Student: The target is a SHOCT domain-containing protein from the Terrabacteria group, possibly just one domain of it: MKISGPQDREPTAQELQELEKLKAIIERTIADGKLTKAEFTRIKNVIRADNKVTFEEMRLVTTLIYEKIEIGELVWVWD

The starting binder is this nanobody: QVQLQESGGGLVQPGGSLRLSCAASGTLTKYTALGWYRQAPGKERELVASIFGKSPILYAESVEGRFTISRDNVKNTLYLQMNSLKPEDTAMYYCRDEKKESWGQGTQVTVSS

Backbone model:
């Protein structure tokens, strides 16, 4: 991963483990091509569980959720 | 490609308020995902808030209730209203298009008595 901000670094082993857990949760949640408000709230709670949200976690949200919504592979279900 | 420029940082006393601005050079659309990040000295970059379309806004737990992210599509500007500032909010603040690999230069926020 290349970051042009104040500091570049590689993720730690613990961060990689948490990223894999988050990825799996998101993939299971969006498997039917739909994402509800409640499901997104659960994903947010997972992201915030360690009292910070890293750039790497947001990259997963961007690639697995936001980009898929943009190309029509995933749709929001809002009431 | 949207380019982003941060402004509005400064020195403020604890309990004070600041509003950060992020001017975009291109047109913001409903598919433009935007975020504010911060990095304190000796610490890692962390998300402060992220906004995408009509989705629920994602705030870091440490700022929820005190900070508000918003965007003005007419002015092509992303905002971060920061209230009840604390010394631990001291950091360089960056706005970001969440789909891009690059960061801006940032704007410094210093909360000190």

Where do they meet?

Tutor: On target helices carrying F40, F55, M58, Y66 and I69, with charged R48, R59 and E70, and on loops including V53, W76 and W78. Numbering runs sequentially along each chain, with no antibody scheme. All structures and binding outcomes here are predicted rather than measured.

Student: What is your verdict on S to Y at position 55 of the binder, with E to Q at position 98?

Tutor: Favourable; predicted binding goes up, and this variant becomes the incumbent, the design we build on. In CDR2, serine has no steady partner, whereas tyrosine lies against target I69, W76 and W78. In CDR3, glutamate only grazes target M58 and T62; glutamine contacts both, plus F55 and R59, with a backbone hydrogen bond to R59. Either substitution could outweigh the salt bridges lost by binder K99 and E101.

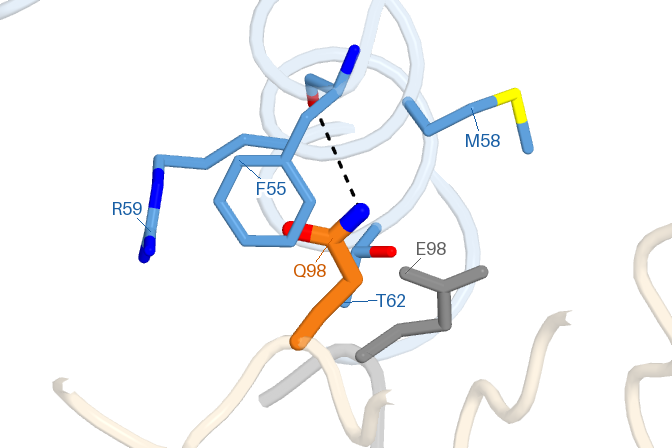
E to Q at position 98, with the old side chain gray, the new one orange, and target F55, M58, R59 and T62 blue. Dashes in these pictures mark polar contacts in a single prediction; the description keeps to bonds found in a majority of the models.

Student: What is the net effect of Y to F at position 31 with K to R at position 99?

Tutor: A net loss in predicted binding, so the incumbent stays. In CDR1, phenylalanine keeps tyrosine's contact with target E70 and adds I69. In CDR3, arginine forms salt bridges with target E67 and E70, where lysine merely brushes E67. However, binder P56 leaves target F40 and W76, which may cost more than the bridges supply.

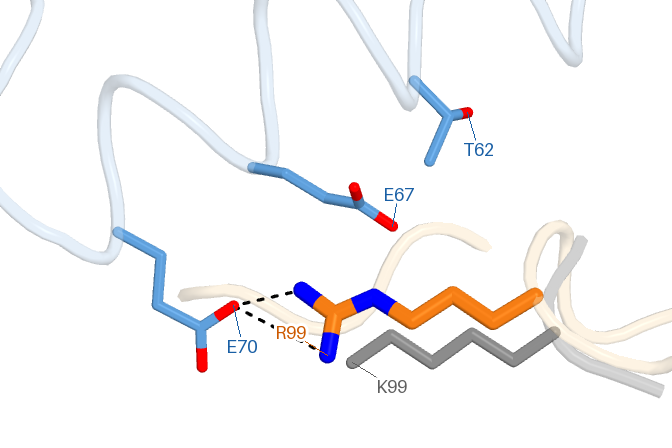
K to R at position 99, beside target T62, E67 and E70.

Student: T to S at position 32 with Y to F at position 59 would impair recognition. True?

Tutor: True, predicted recognition is greatly impaired. Position 32 in CDR1 loses its faint contact with target E70, and position 59 in CDR2 loses a backbone hydrogen bond to target R48. Binder Y55 also leaves target I69 and W76, suggesting a shift in CDR2 that neither substitution can be blamed for alone.

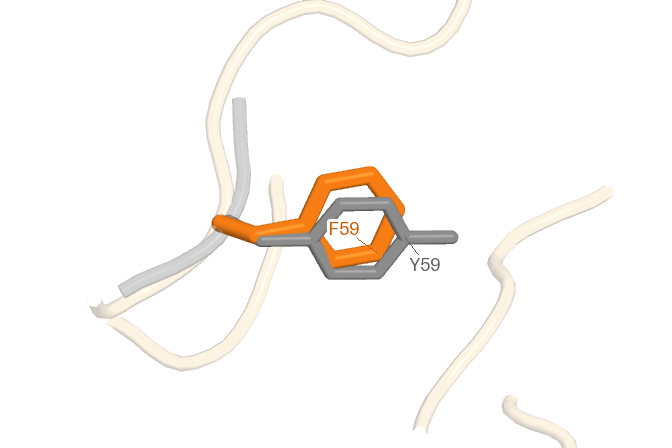
Y to F at position 59, with no target residue near enough to draw.

Student: Is S to A at position 50 with F to L at position 52 favourable or unfavourable?

Tutor: Strongly unfavourable, by prediction. In the incumbent's CDR2, S50 grazes target M58 and F52 rests on target Y66. The variant cannot be placed reliably, so its contacts are unknown. Losing the aromatic pairing is one possible cause.

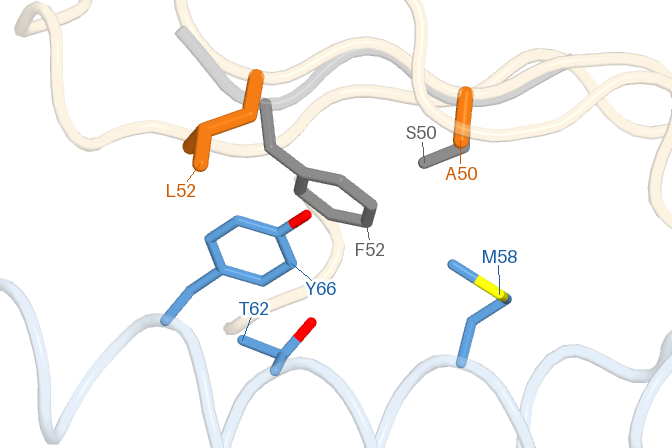
F to L at position 52 and S to A at position 50, overlaid on the earlier pose beside target M58, T62 and Y66.

Student: Does A to R at position 33 with P to D at position 56 leave binding better or worse?

Tutor: Far worse, as modelled. A33 in CDR1 sits against target T62, and P56 in CDR2 against target F40 and W76. No dependable complex emerges for the variant. Arginine may be too bulky, or aspartate too costly to strip of water beside aromatic rings.

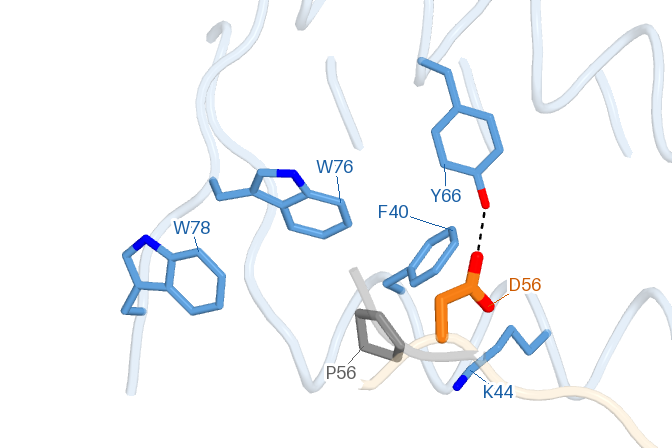
P to D at position 56, near target F40, K44, Y66, W76 and W78.

Student: Does Y to P at position 55 with R to W at position 96 disrupt association?

Tutor: Yes, predicted association is severely disrupted. Proline removes the ring that covers target I69, W76 and W78, and restricts the backbone. Tryptophan replaces a CDR3 arginine lying on target F55. With no trustworthy arrangement for the variant, either could be responsible.

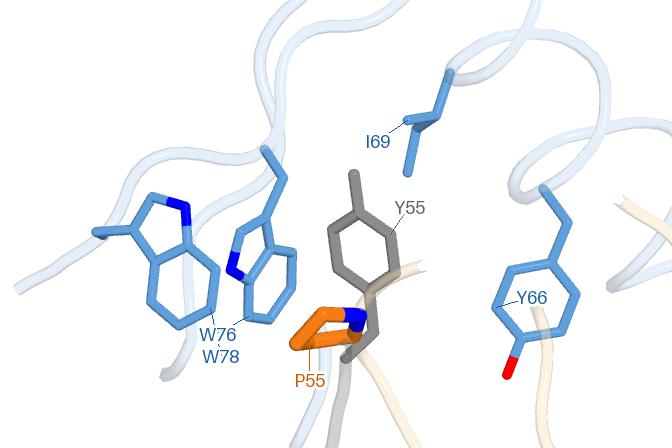
Y to P at position 55, beside target Y66, I69, W76 and W78.

Student: What verdict would you give R to I at position 96 alone?

Tutor: Favourable; computed binding rises, making this the incumbent. Both side chains contact target F55, but arginine also holds its positive charge near target R59. Isoleucine plausibly keeps the packing while relieving that particular repulsion. Binder K99 regains its salt bridge to target E70, although binder Q98 loses some packing.

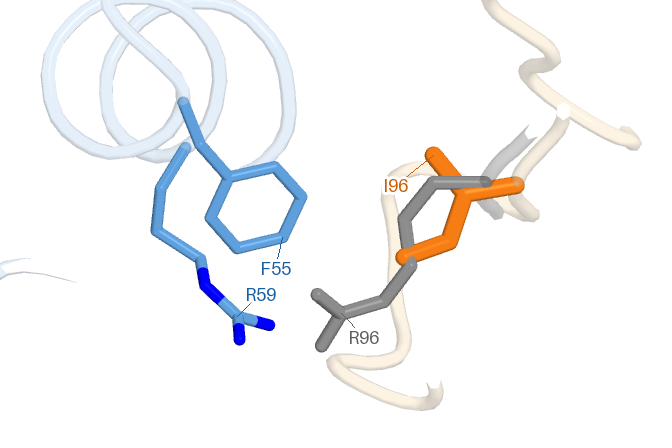
R to I at position 96, beside target F55 and R59.

Student: What is the net effect of Y to H at position 55?

Tutor: A large net loss in predicted binding. Histidine keeps target I69, adds Y66 and hydrogen bonds to E70, but gives up W76 and W78. The smaller, more polar ring seems a poor replacement for tyrosine against those tryptophans.

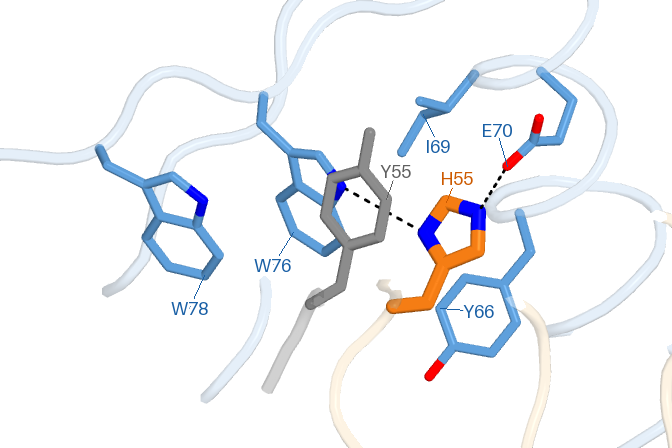
Y to H at position 55, among target Y66, I69, E70, W76 and W78.

Student: Q to R at position 98 with E to Y at position 101 would impair recognition. Is that so?

Tutor: Yes, modelled recognition suffers badly. In the incumbent's CDR3, Q98 contacts target T62, while E101 touches target F55 and hydrogen bonds to S4. The variant's placement is too uncertain to read. Arginine might be repelled by target R59, or tyrosine might not fit.

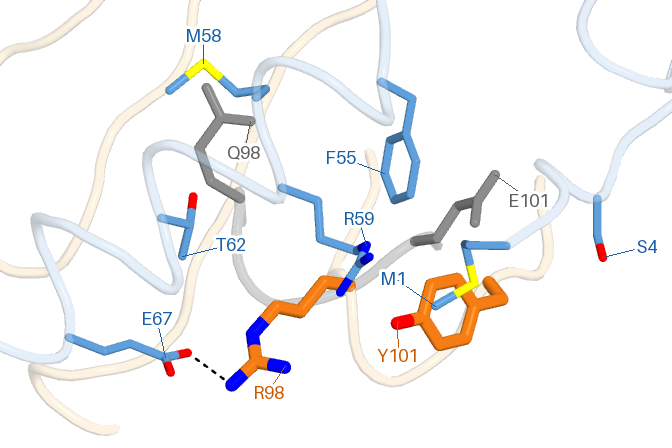
E to Y at position 101 and Q to R at position 98, near target S4, F55, R59 and T62.

Student: State whether Y to K at position 31 with L to D at position 58 is favourable or unfavourable.

Tutor: Very unfavourable in the prediction. Lysine retains tyrosine's contact with target E70 but loses I69. In CDR2, aspartate trades leucine's packing against target K44 and M58 for a salt bridge with R48. That charge pair apparently cannot repay the lost nonpolar contact.

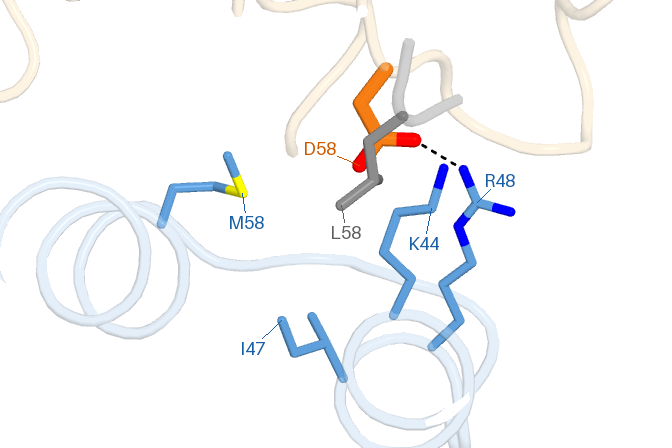
L to D at position 58, beside target K44, I47, R48 and M58.

Student: Is binding better or worse with L to I at position 58 and I to K at position 96?

Tutor: Better, as predicted, and both substitutions enter the incumbent. Isoleucine keeps target K44 and M58 and adds F40 and I47, so its branching may suit this hydrophobic patch. Position 96 still lies on target F55, presumably through lysine's hydrocarbon stem. A positive charge is thus tolerable there, though neither substitution's contribution is isolated.

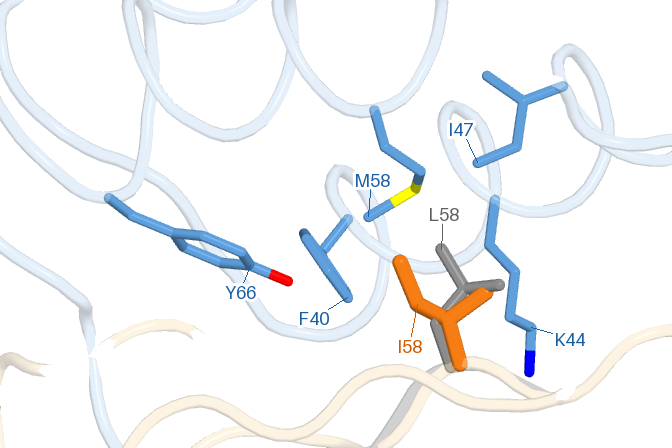
L to I at position 58, among target F40, K44, I47, M58 and Y66.

Student: Is association disrupted by Y to F at position 55 with K to D at position 96?

Tutor: Yes, severely, according to the prediction. Phenylalanine keeps target I69 and W76 and gains F40, I65 and Y66, but loses W78. The short aspartate scarcely reaches target F55, where lysine packs. Either loss may matter more than the added contacts.

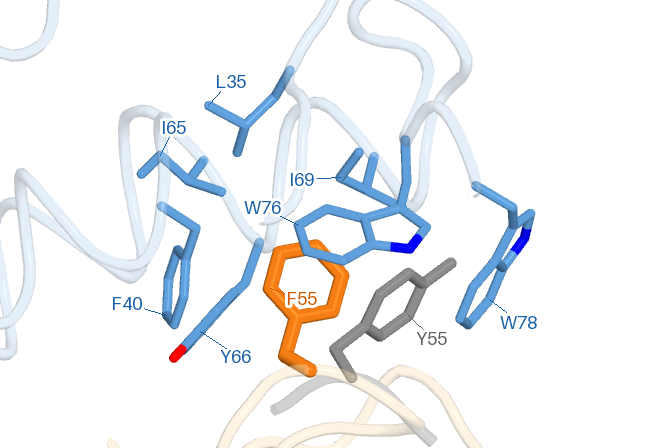
Y to F at position 55, near target F40, I65, Y66, I69, W76 and W78.

Student: Your verdict on I to L at position 58 with Y to N at position 59?

Tutor: Unfavourable; expected binding goes down. Leucine keeps target K44 but exchanges F40, I47 and M58 for R48 and V53. With asparagine, the backbone hydrogen bond to target R48 disappears, as it does with phenylalanine. Tyrosine may help position this stretch of the binder.

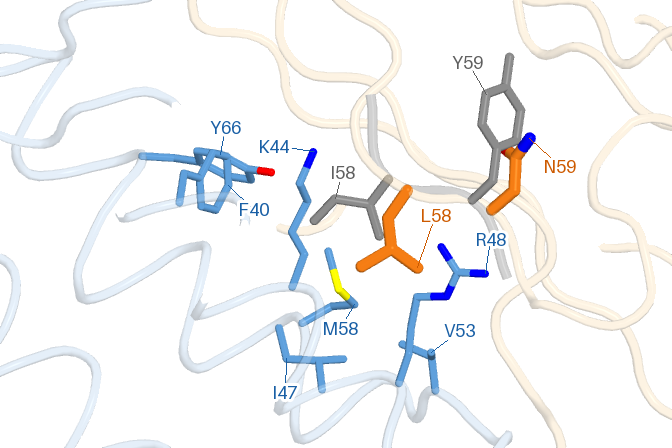
I to L at position 58 and Y to N at position 59, near target F40, K44, I47, R48, V53 and M58.

Student: What net effect does K to Y at position 99 have?

Tutor: A large loss in computed binding. Tyrosine rests against target T62 but cannot replace lysine's salt bridge to E70. Binder Y55 also loses target W78, and binder I58 loses target I47. Charge probably helps here, though the earlier arginine variant suggests that it is no guarantee.

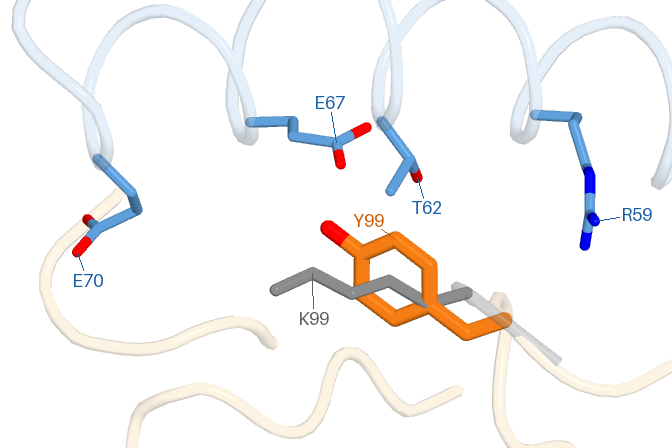
K to Y at position 99, beside target R59, T62, E67 and E70.

Student: True or false: Y to N at position 31 with I to L at position 58 would impair recognition?

Tutor: True, predicted recognition is impaired. Asparagine only skims target E70, which tyrosine lies against, and leucine holds target K44 and M58 while dropping F40 and I47. Reduced packing at either position could explain it.

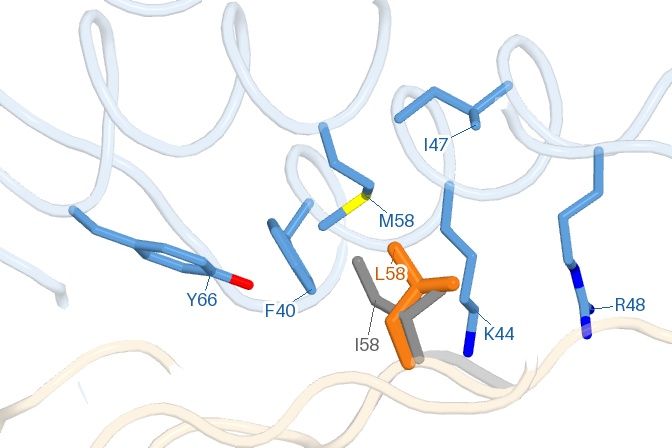
I to L at position 58, near target F40, K44, I47 and M58.

Student: Is S to G at position 50 with F to P at position 52 favourable or unfavourable?

Tutor: Strongly unfavourable, as modelled. In the incumbent, S50 lightly touches target M58 and Y66, and F52 covers target Y66 and I69. The variant yields no reliable bound structure. Besides removing the ring, these substitutions could reshape CDR2, since glycine loosens a backbone and proline constrains it.

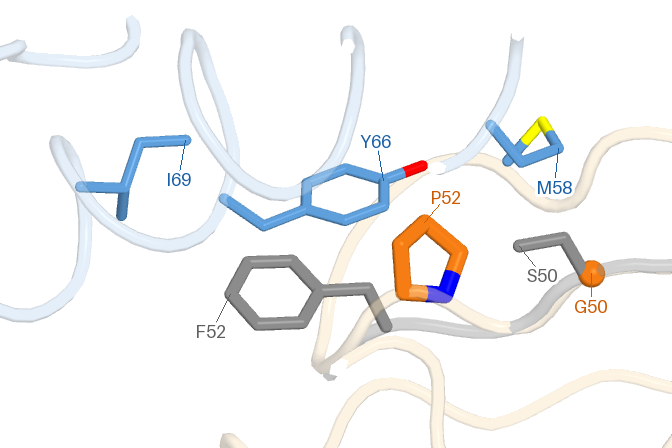
F to P at position 52 and S to G at position 50, overlaid on the earlier pose beside target M58, Y66 and I69.

Student: Which design is best overall?

Tutor: The incumbent, with this sequence: QVQLQESGGGLVQPGGSLRLSCAASGTLTKYTALGWYRQAPGKERELVASIFGKYPIIYAESVEGRFTISRDNVKNTLYLQMNSLKPEDTAMYYCKDQKKESWGQGTQVTVSS

Relative to the start, it carries S to Y at position 55, L to I at position 58, R to K at position 96 and E to Q at position 98. Its predicted binding is far better, and its interface is modelled with confidence.

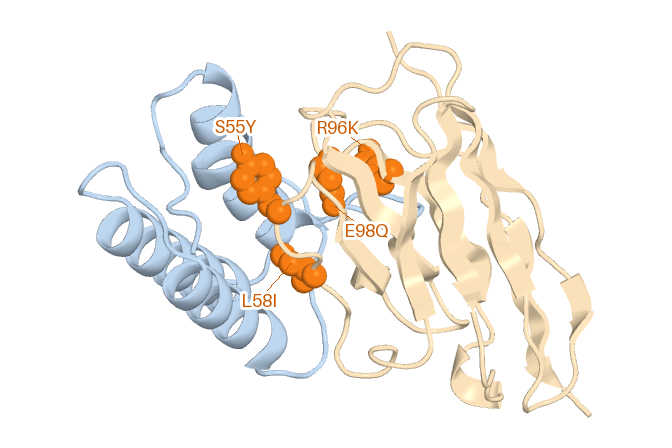
The final complex, with the target pale blue, the binder pale orange and side chains that differ from the start as orange spheres.

Student: What does this target want from a binder?

Tutor: The predictions favour an aromatic, hydrophobic CDR2: F52 on target Y66 and I69, Y55 on target I69, W76 and W78, P56 on target F40 and W76, and branched I58 against target F40, I47 and M58. They also favour keeping binder Y31 by target E70 and binder Y59 by target R48.

In CDR3, they favour isoleucine or lysine at 96 to reach target F55, glutamine at 98 by target T62, and lysine at 99 to pair with target E70. The framework contributes too, though its contacts go unvaried: L47 bonds to the backbone of target V53, Y37 and W103 meet target F55, and E44 and E64 form salt bridges.

They disfavour shrinking the CDR2 rings, putting aspartate against hydrophobic patches, and trading packing for salt bridges. Most of these lessons rest on paired substitutions; the firmest are the isolated preferences for tyrosine over histidine at 55, isoleucine over arginine at 96, and lysine over tyrosine at 99.